# Designing a minibinder against ATP synthase subunit delta

A phenylalanine on a helix of ATP synthase subunit delta, from Alphaproteobacteria, offers its ring to two helices of a 68-residue minibinder. Around it, the target presents other hydrophobic side chains along with lysines and glutamates.

Target sequence: MSKISSNINESAKRYAKALILSSENKDPVIKNFRNDFDKLVTSYQEVEVFREFIMTPLINKNKKKEALIKILIKMNLSQEFINFFKIVANHGKLYLLEKIYNEFKKSLDEKEGITEVTVTTTLPLEKQFEENIVKNIGSKLKKKIRLNKLVDPELIGGIVIKIDSIMIDNSIKTKLLDYNLNERLG

Starting binder: GLTLAEMRRRYYRTMGEPEPPVDVEALSDDEKDNMALDLMASALVNYLKTGDPELRFLFLMLLKYLAQ

Computed backbone of the complex, before any changes:
Amino acid sequence: MSKISSNINESAKRYAKALILSSENKDPVIKNFRNDFDKLVTSYQEVEVFREFIMTPLINKNKKKEALIKILIKMNLSQEFINFFKIVANHGKLYLLEKIYNEFKKSLDEKEGITEVTVTTTLPLEKQFEENIVKNIGSKLKKKIRLNKLVDPELIGGIVIKIDSIMIDNSIKTKLLDYNLNERLG
Amino acid sequence: GLTLAEMRRRYYRTMGEPEPPVDVEALSDDEKDNMALDLMASALVNYLKTGDPELRFLFLMLLKYLAQ
């Protein structure tokens, strides 16, 4: 990771923490911020001209801030969330939008002791098997699990498990395969 | 190129809404910029809802206008 990338990540982390602090740790406020941020980032990721607007250096900082505020109001986002992005816009840091979002989600998970686990399978995961995965991984990590399920029909081996950004497939994969074999034999 | 008055007329026509009577040429530069900012925001948000390529086009033209 380059020094420039590390500095950008640290700036994004500071903004994300500031947003969480502005909630005064009130759960309804944090939930509203998460919902608003999800809406904004989904639009940003799906709409190329919105990304172009955020990234362009050609419009002056004040006009960009004013346009952003009007956009966020028309998207029906909360005033407290809009106020946060006024600050980001005033600092000329709107280009960090997606990185701030990722750090915000990471900070919320850390606060609640939650670890995200992504399970990729060839077929949709059965609920009972899903519950066993969450229980087994949760007990080993001593953390709450948020399960993200993906289906990849071309997957060889039947299952891939990623914990946060680190793939931990051999120990958990072996245990899950043993469980499936025991069910088939018994 | 398109003038602000033309971009505004096309926006309201695309949305199927009556254009409010405003003498755009009589507006101050600050009033024109505020109008352009509001139209640009409206075009983007309605493009998110509809996918109408005219709204995308107007958004980009308004962005160019404001970059002057």

That phenylalanine is target F53, touched by M40 on binder helix 2 and F59 on binder helix 3. All structures and outcomes here are computed rather than measured, so real binding may differ. Each round is compared with the current lead, initially the starting binder.

## Helix 2 and its neighbours

Problem: Round 1 makes the replacement L44V in binder helix 2. What happens to predicted affinity?

Solution: It falls sharply. L44 rests against target F50 and I71, whereas valine reaches only I71, and binder Y47 also loses target V49. The shorter side chain probably cannot span this hydrophobic patch.

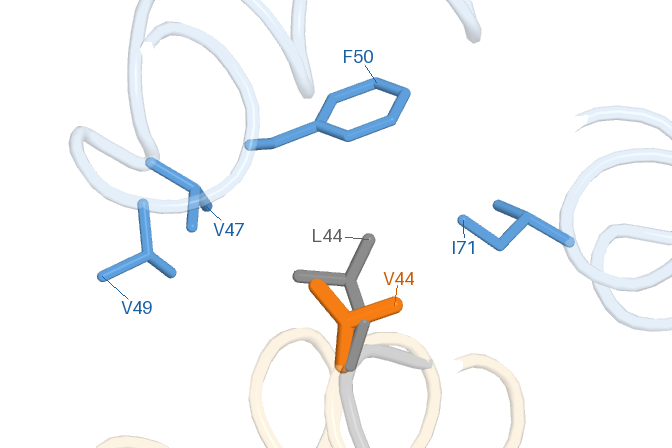
Binder L44V, with the old side chain in gray, the new one in orange, and target V47, V49, F50 and I71 in blue. Only one of the repeated predictions is pictured each time, with dashes for its possible hydrogen bonds; only those that persist from model to model count as bonds in the text.

Problem: Round 2 combines D33L in helix 2 with L63P in helix 3. How does the binder fare?

Solution: The modelled interaction gets much weaker. In the lead, D33 forms a salt bridge with target K63, and binder L63 touches target I59. The variant cannot be placed reliably. Charge loss and a helix-distorting proline are both plausible causes.

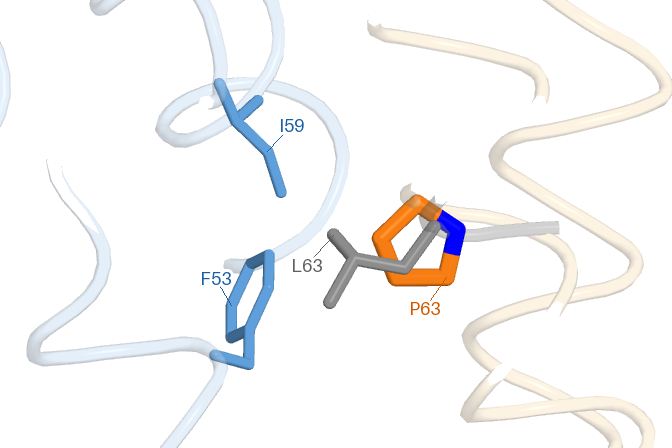
Binder L63P beside target F53 and I59.

Problem: Is the binder replacement D38N, in round 3, favorable or unfavorable?

Solution: It is computed to be unfavorable. D38 lies against target K70 and pairs with the charge of K74. Asparagine hydrogen-bonds to K70 but gives up the salt bridge, and binder Y47 loses target V49. A neutral amide may suit these lysines less well than an acid.

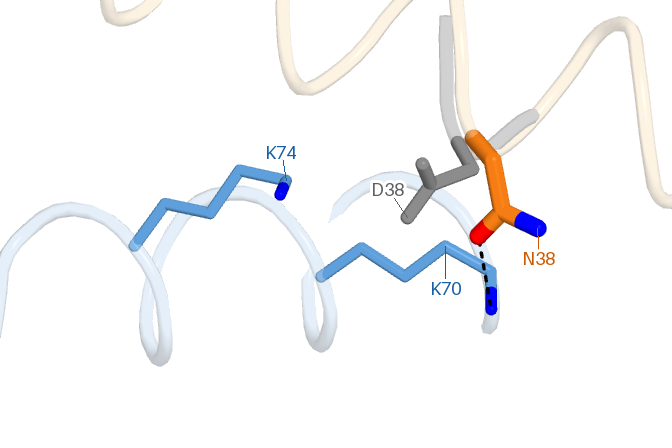
Binder D38N with target K70 and K74.

Problem: What follows when round 4 puts both D38F and V45L into binder helix 2?

Solution: Predicted affinity drops steeply. The replacements remove the acid beside target K70 and K74 and enlarge a side chain that meets I71 and K74. The new arrangement is too uncertain to interpret, and neither replacement can be blamed alone.

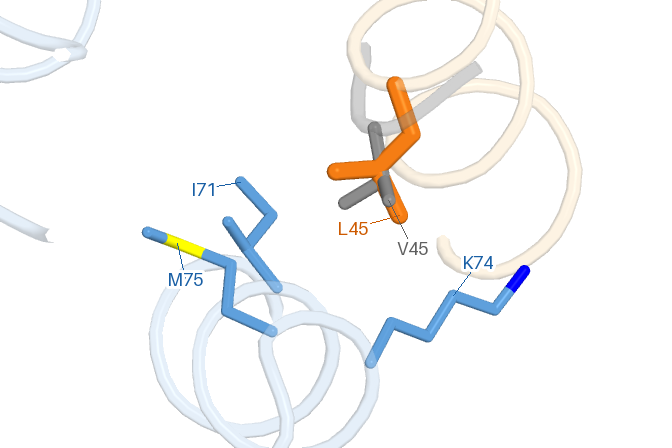
Binder V45L near target I71, K74 and M75.

Problem: Round 5 tries V45N on its own. How does the binder respond?

Solution: Its modelled interaction becomes far weaker. Valine touches target I71 and K74, but asparagine keeps only K74. Binder D38 also loses its salt bridge, and Y47 its contact with target V49. A polar amide is probably a poor partner for isoleucine.

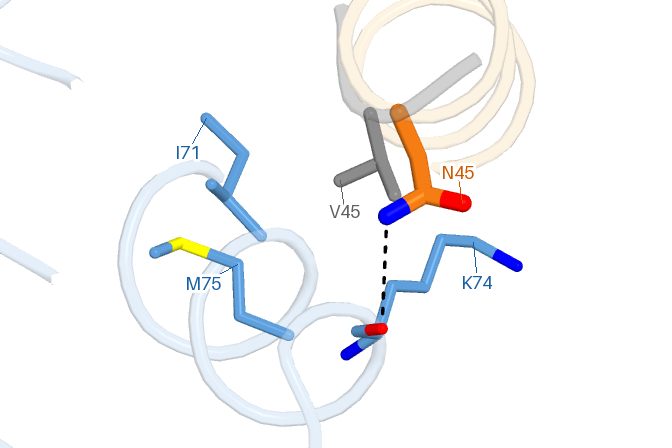
Binder V45N with target I71, K74 and M75.

Problem: In round 6, binder helix 2 receives L44Q and L48Y. What is the result?

Solution: The pair is computed to be strongly unfavorable, so the starting binder remains the lead. Its L44 meets target F50 and I71, and its L48 meets S43 and V47. The variant has no dependable placement, leaving added polarity and added bulk as possible causes.

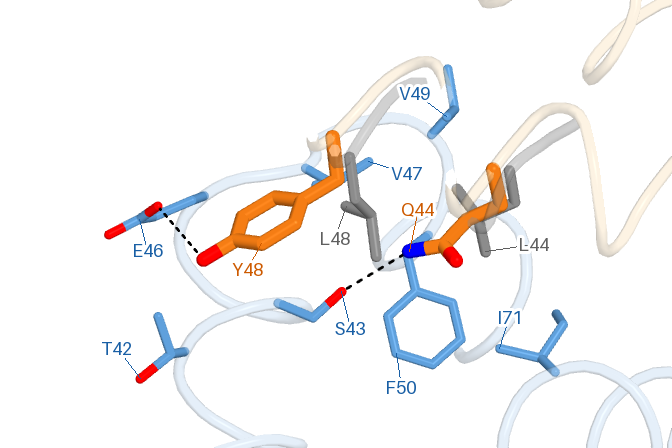
Binder L44Q and L48Y among target residues including S43, V47, F50 and I71.

## Helix 3 and the charged borders

Problem: Round 7 introduces L60K in binder helix 3. Which way does predicted affinity move?

Solution: It rises, and L60K is carried forward. Lysine touches target V49 as leucine does, while binder Y47 loses that contact. Lysine's carbon chain may preserve the packing while its charge suits nearby target E52. No new salt bridge appears, however, so the contacts alone do not explain the gain.

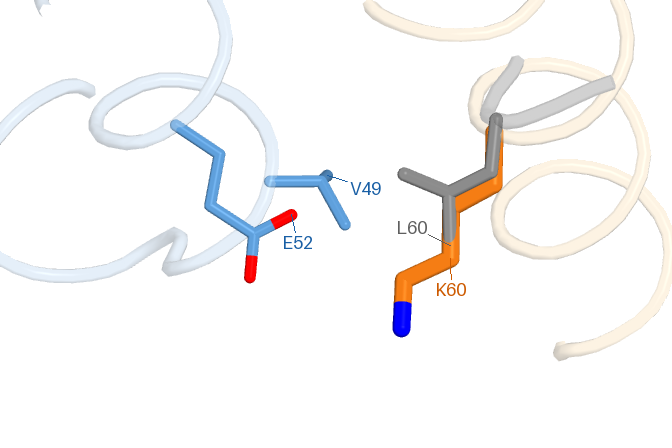
Binder L60K beside target V49 and E52.

Problem: What does D33Q, in helix 2, do to the current lead in round 8?

Solution: The modelled interaction gets weaker. The salt bridge to target K63 gives way to a glancing contact, and binder L37 loses K63 too. Glutamine is polar but uncharged, which suggests that the negative charge matters here.

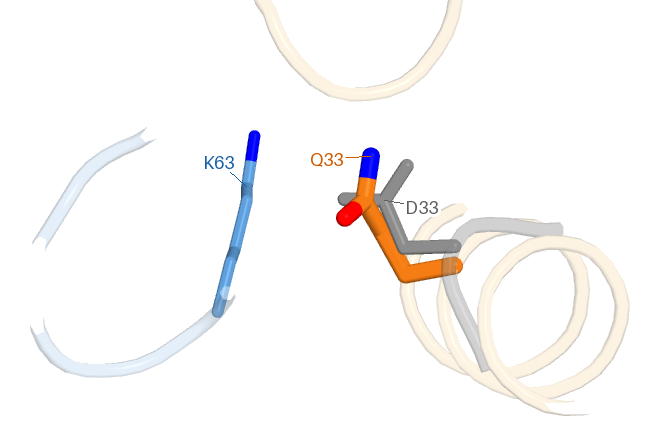
Binder D33Q with target K63.

Problem: Round 9 adds a hydroxyl to binder helix 3 through F59Y. What is its effect?

Solution: Predicted affinity falls a long way. F59 sits against target V49 and F53. Tyrosine keeps V49 and hydrogen-bonds to its backbone, but loses F53, as does binder L63. Elsewhere, binder K60 trades target V49 for a salt bridge with E52, while binder V45 and Y47 gain target M75 and V49, respectively. These gains apparently cannot make up for the disturbed packing around F53.

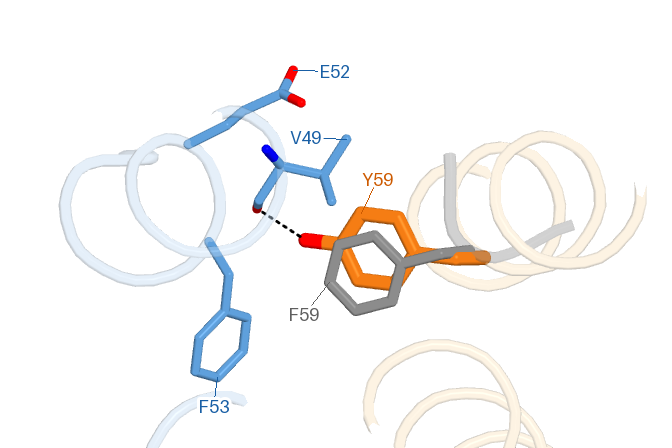
Binder F59Y near target V49, E52 and F53.

Problem: How does the binder fare with L63A, in helix 3, in round 10?

Solution: The modelled interaction gets stronger, and L63A joins L60K in the current lead. Leucine contacts target F53 and I59, which alanine only grazes. Binder F59 gains target F50, although binder L37 loses target K63, D38 its bridge to K74, and L48 its contact with V47. The smaller side chain may let F59 settle more deeply.

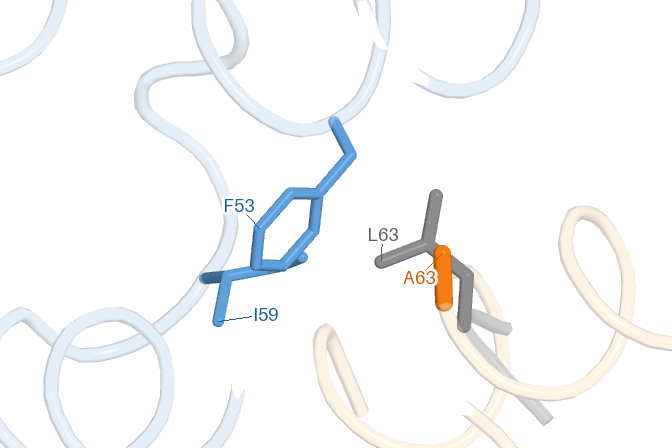
Binder L63A with target F53 and I59.

Problem: Round 11 changes the same binder position with A63Y. Is this favorable or unfavorable?

Solution: It is computed to be unfavorable, and alanine stays. Tyrosine restores fuller contact with target F53 and I59, so lost contacts do not explain the result. Since alanine also outperforms leucine, bulk here may carry a cost.

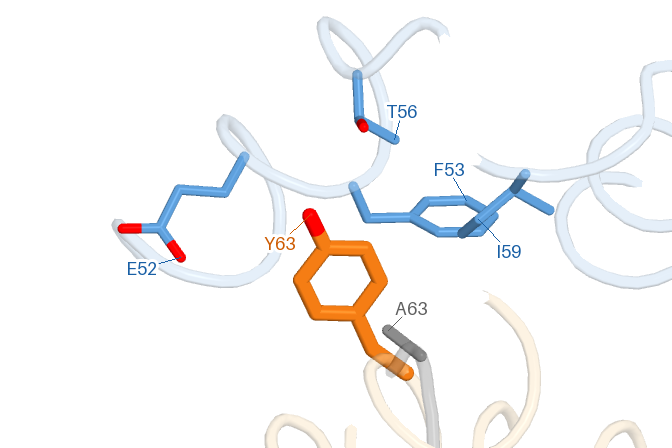
Binder A63Y among target E52, F53, T56 and I59.

## The face shared by both helices

Problem: What happens when round 12 places L44S in binder helix 2?

Solution: Predicted affinity falls heavily, and the binder's position becomes uncertain. Small, polar serine probably cannot cover target F50 and I71 as leucine does, in keeping with the result for the shorter valine.

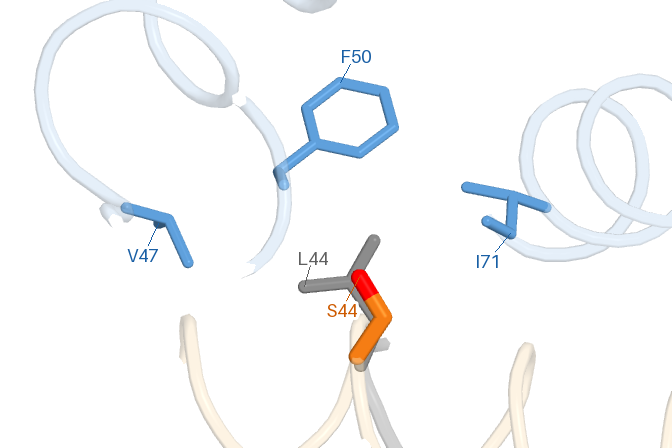
Binder L44S beside target V47, F50 and I71.

Problem: Round 13 pairs the binder replacements D33Y and F59Y. How does the modelled interaction change?

Solution: It gets much weaker. In the lead, D33 pairs with target K63, and F59 nestles against V49, F50 and F53. No trustworthy arrangement emerges for the variant. Earlier rounds make both replacements suspect, but their effects cannot be separated here.

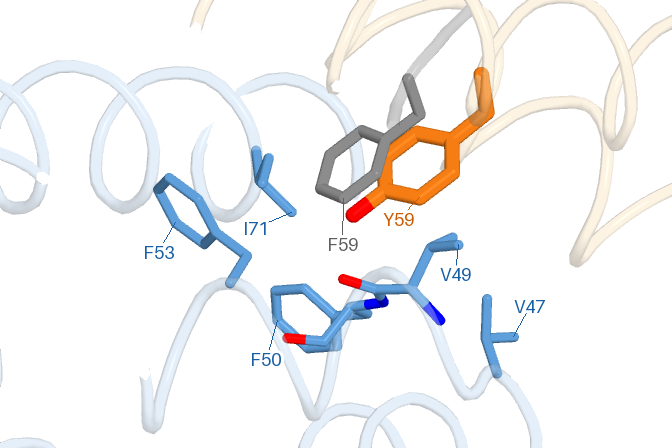
Binder F59Y with target V47, V49, F50, F53 and I71.

Problem: In round 14, the binder takes S42Q in helix 2 and L66W in helix 3. What is the outcome?

Solution: The combination is computed to be highly unfavorable. Glutamine still touches target K74 but lacks serine's hydrogen bond. Where L66 only brushes target I59 and K63, tryptophan hydrogen-bonds to K63 and lies against K63, E66 and A67. Binder D38 regains its bridge to target K74, but D33 loses its bridge to K63, and binder A67 shifts from target L58 to I59. The large ring might disturb K63, though S42Q could also be responsible.

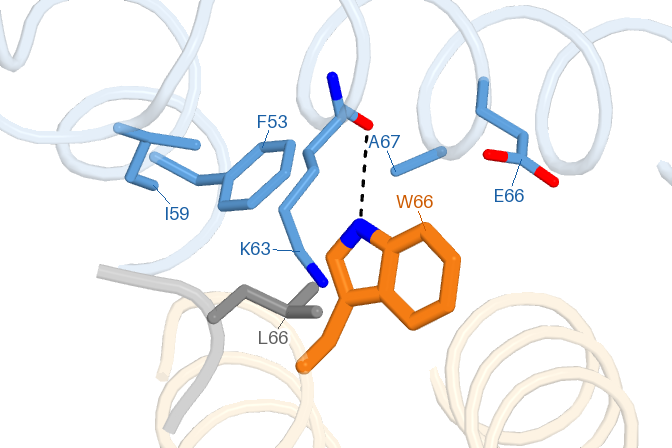
Binder L66W near target I59, K63, E66 and A67.

Problem: Round 15 combines L37M in binder helix 2 with K60R in helix 3. What happens to predicted affinity?

Solution: It rises, and both replacements are kept. Methionine retains leucine's contacts with target E66, A67 and K70 and adds K63. Arginine keeps target V49 and forms a salt bridge with E52. Binder V45 also gains target M75, and F59 gains I71. Methionine's flexibility and arginine's reach may both help, but neither is tested alone.

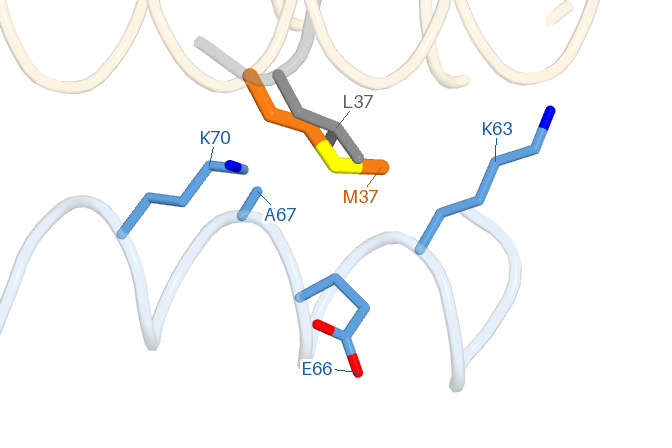
Binder L37M with target K63, E66, A67 and K70.

## What this target wants from a binder

The best design overall comes from round 15. It differs from the start by L37M, L60R and L63A, with much higher predicted affinity and a confidently modelled interface.

Final binder: GLTLAEMRRRYYRTMGEPEPPVDVEALSDDEKDNMAMDLMASALVNYLKTGDPELRFLFRMLAKYLAQ

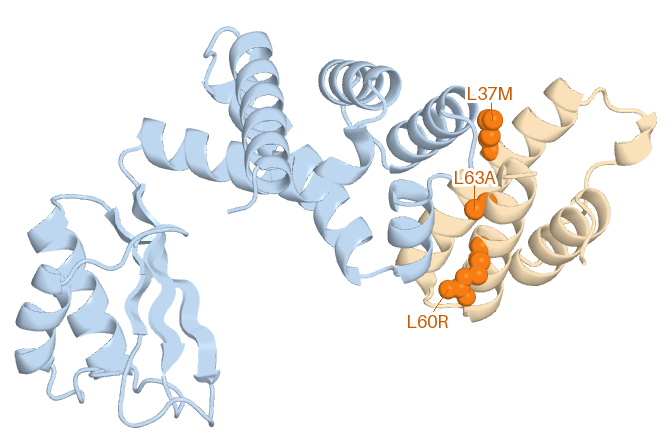
The final complex, with the target in pale blue, the binder in pale orange, and the side chains changed by L37M, L60R and L63A as orange spheres.

The predictions favor a hydrophobic centre, with binder L44 against target F50 and I71, and binder F59 against V49, F50, F53 and I71. Nearby, they favor nonpolar valine at binder position 45 and small alanine at 63.

At the borders, they favor complementary charges: binder D33 for target K63, D38 for K70 or K74, and a long, positive side chain at 60 near V49 and E52. Binder M37 is supported only together with R60.

The predictions argue against shorter or polar side chains at binder position 44, an amide at 45, a hydroxyl on F59, neutral replacements for D33 or D38, and bulk at 63. Extra contacts are no guarantee of higher predicted affinity, especially when existing packing or charge pairs are lost.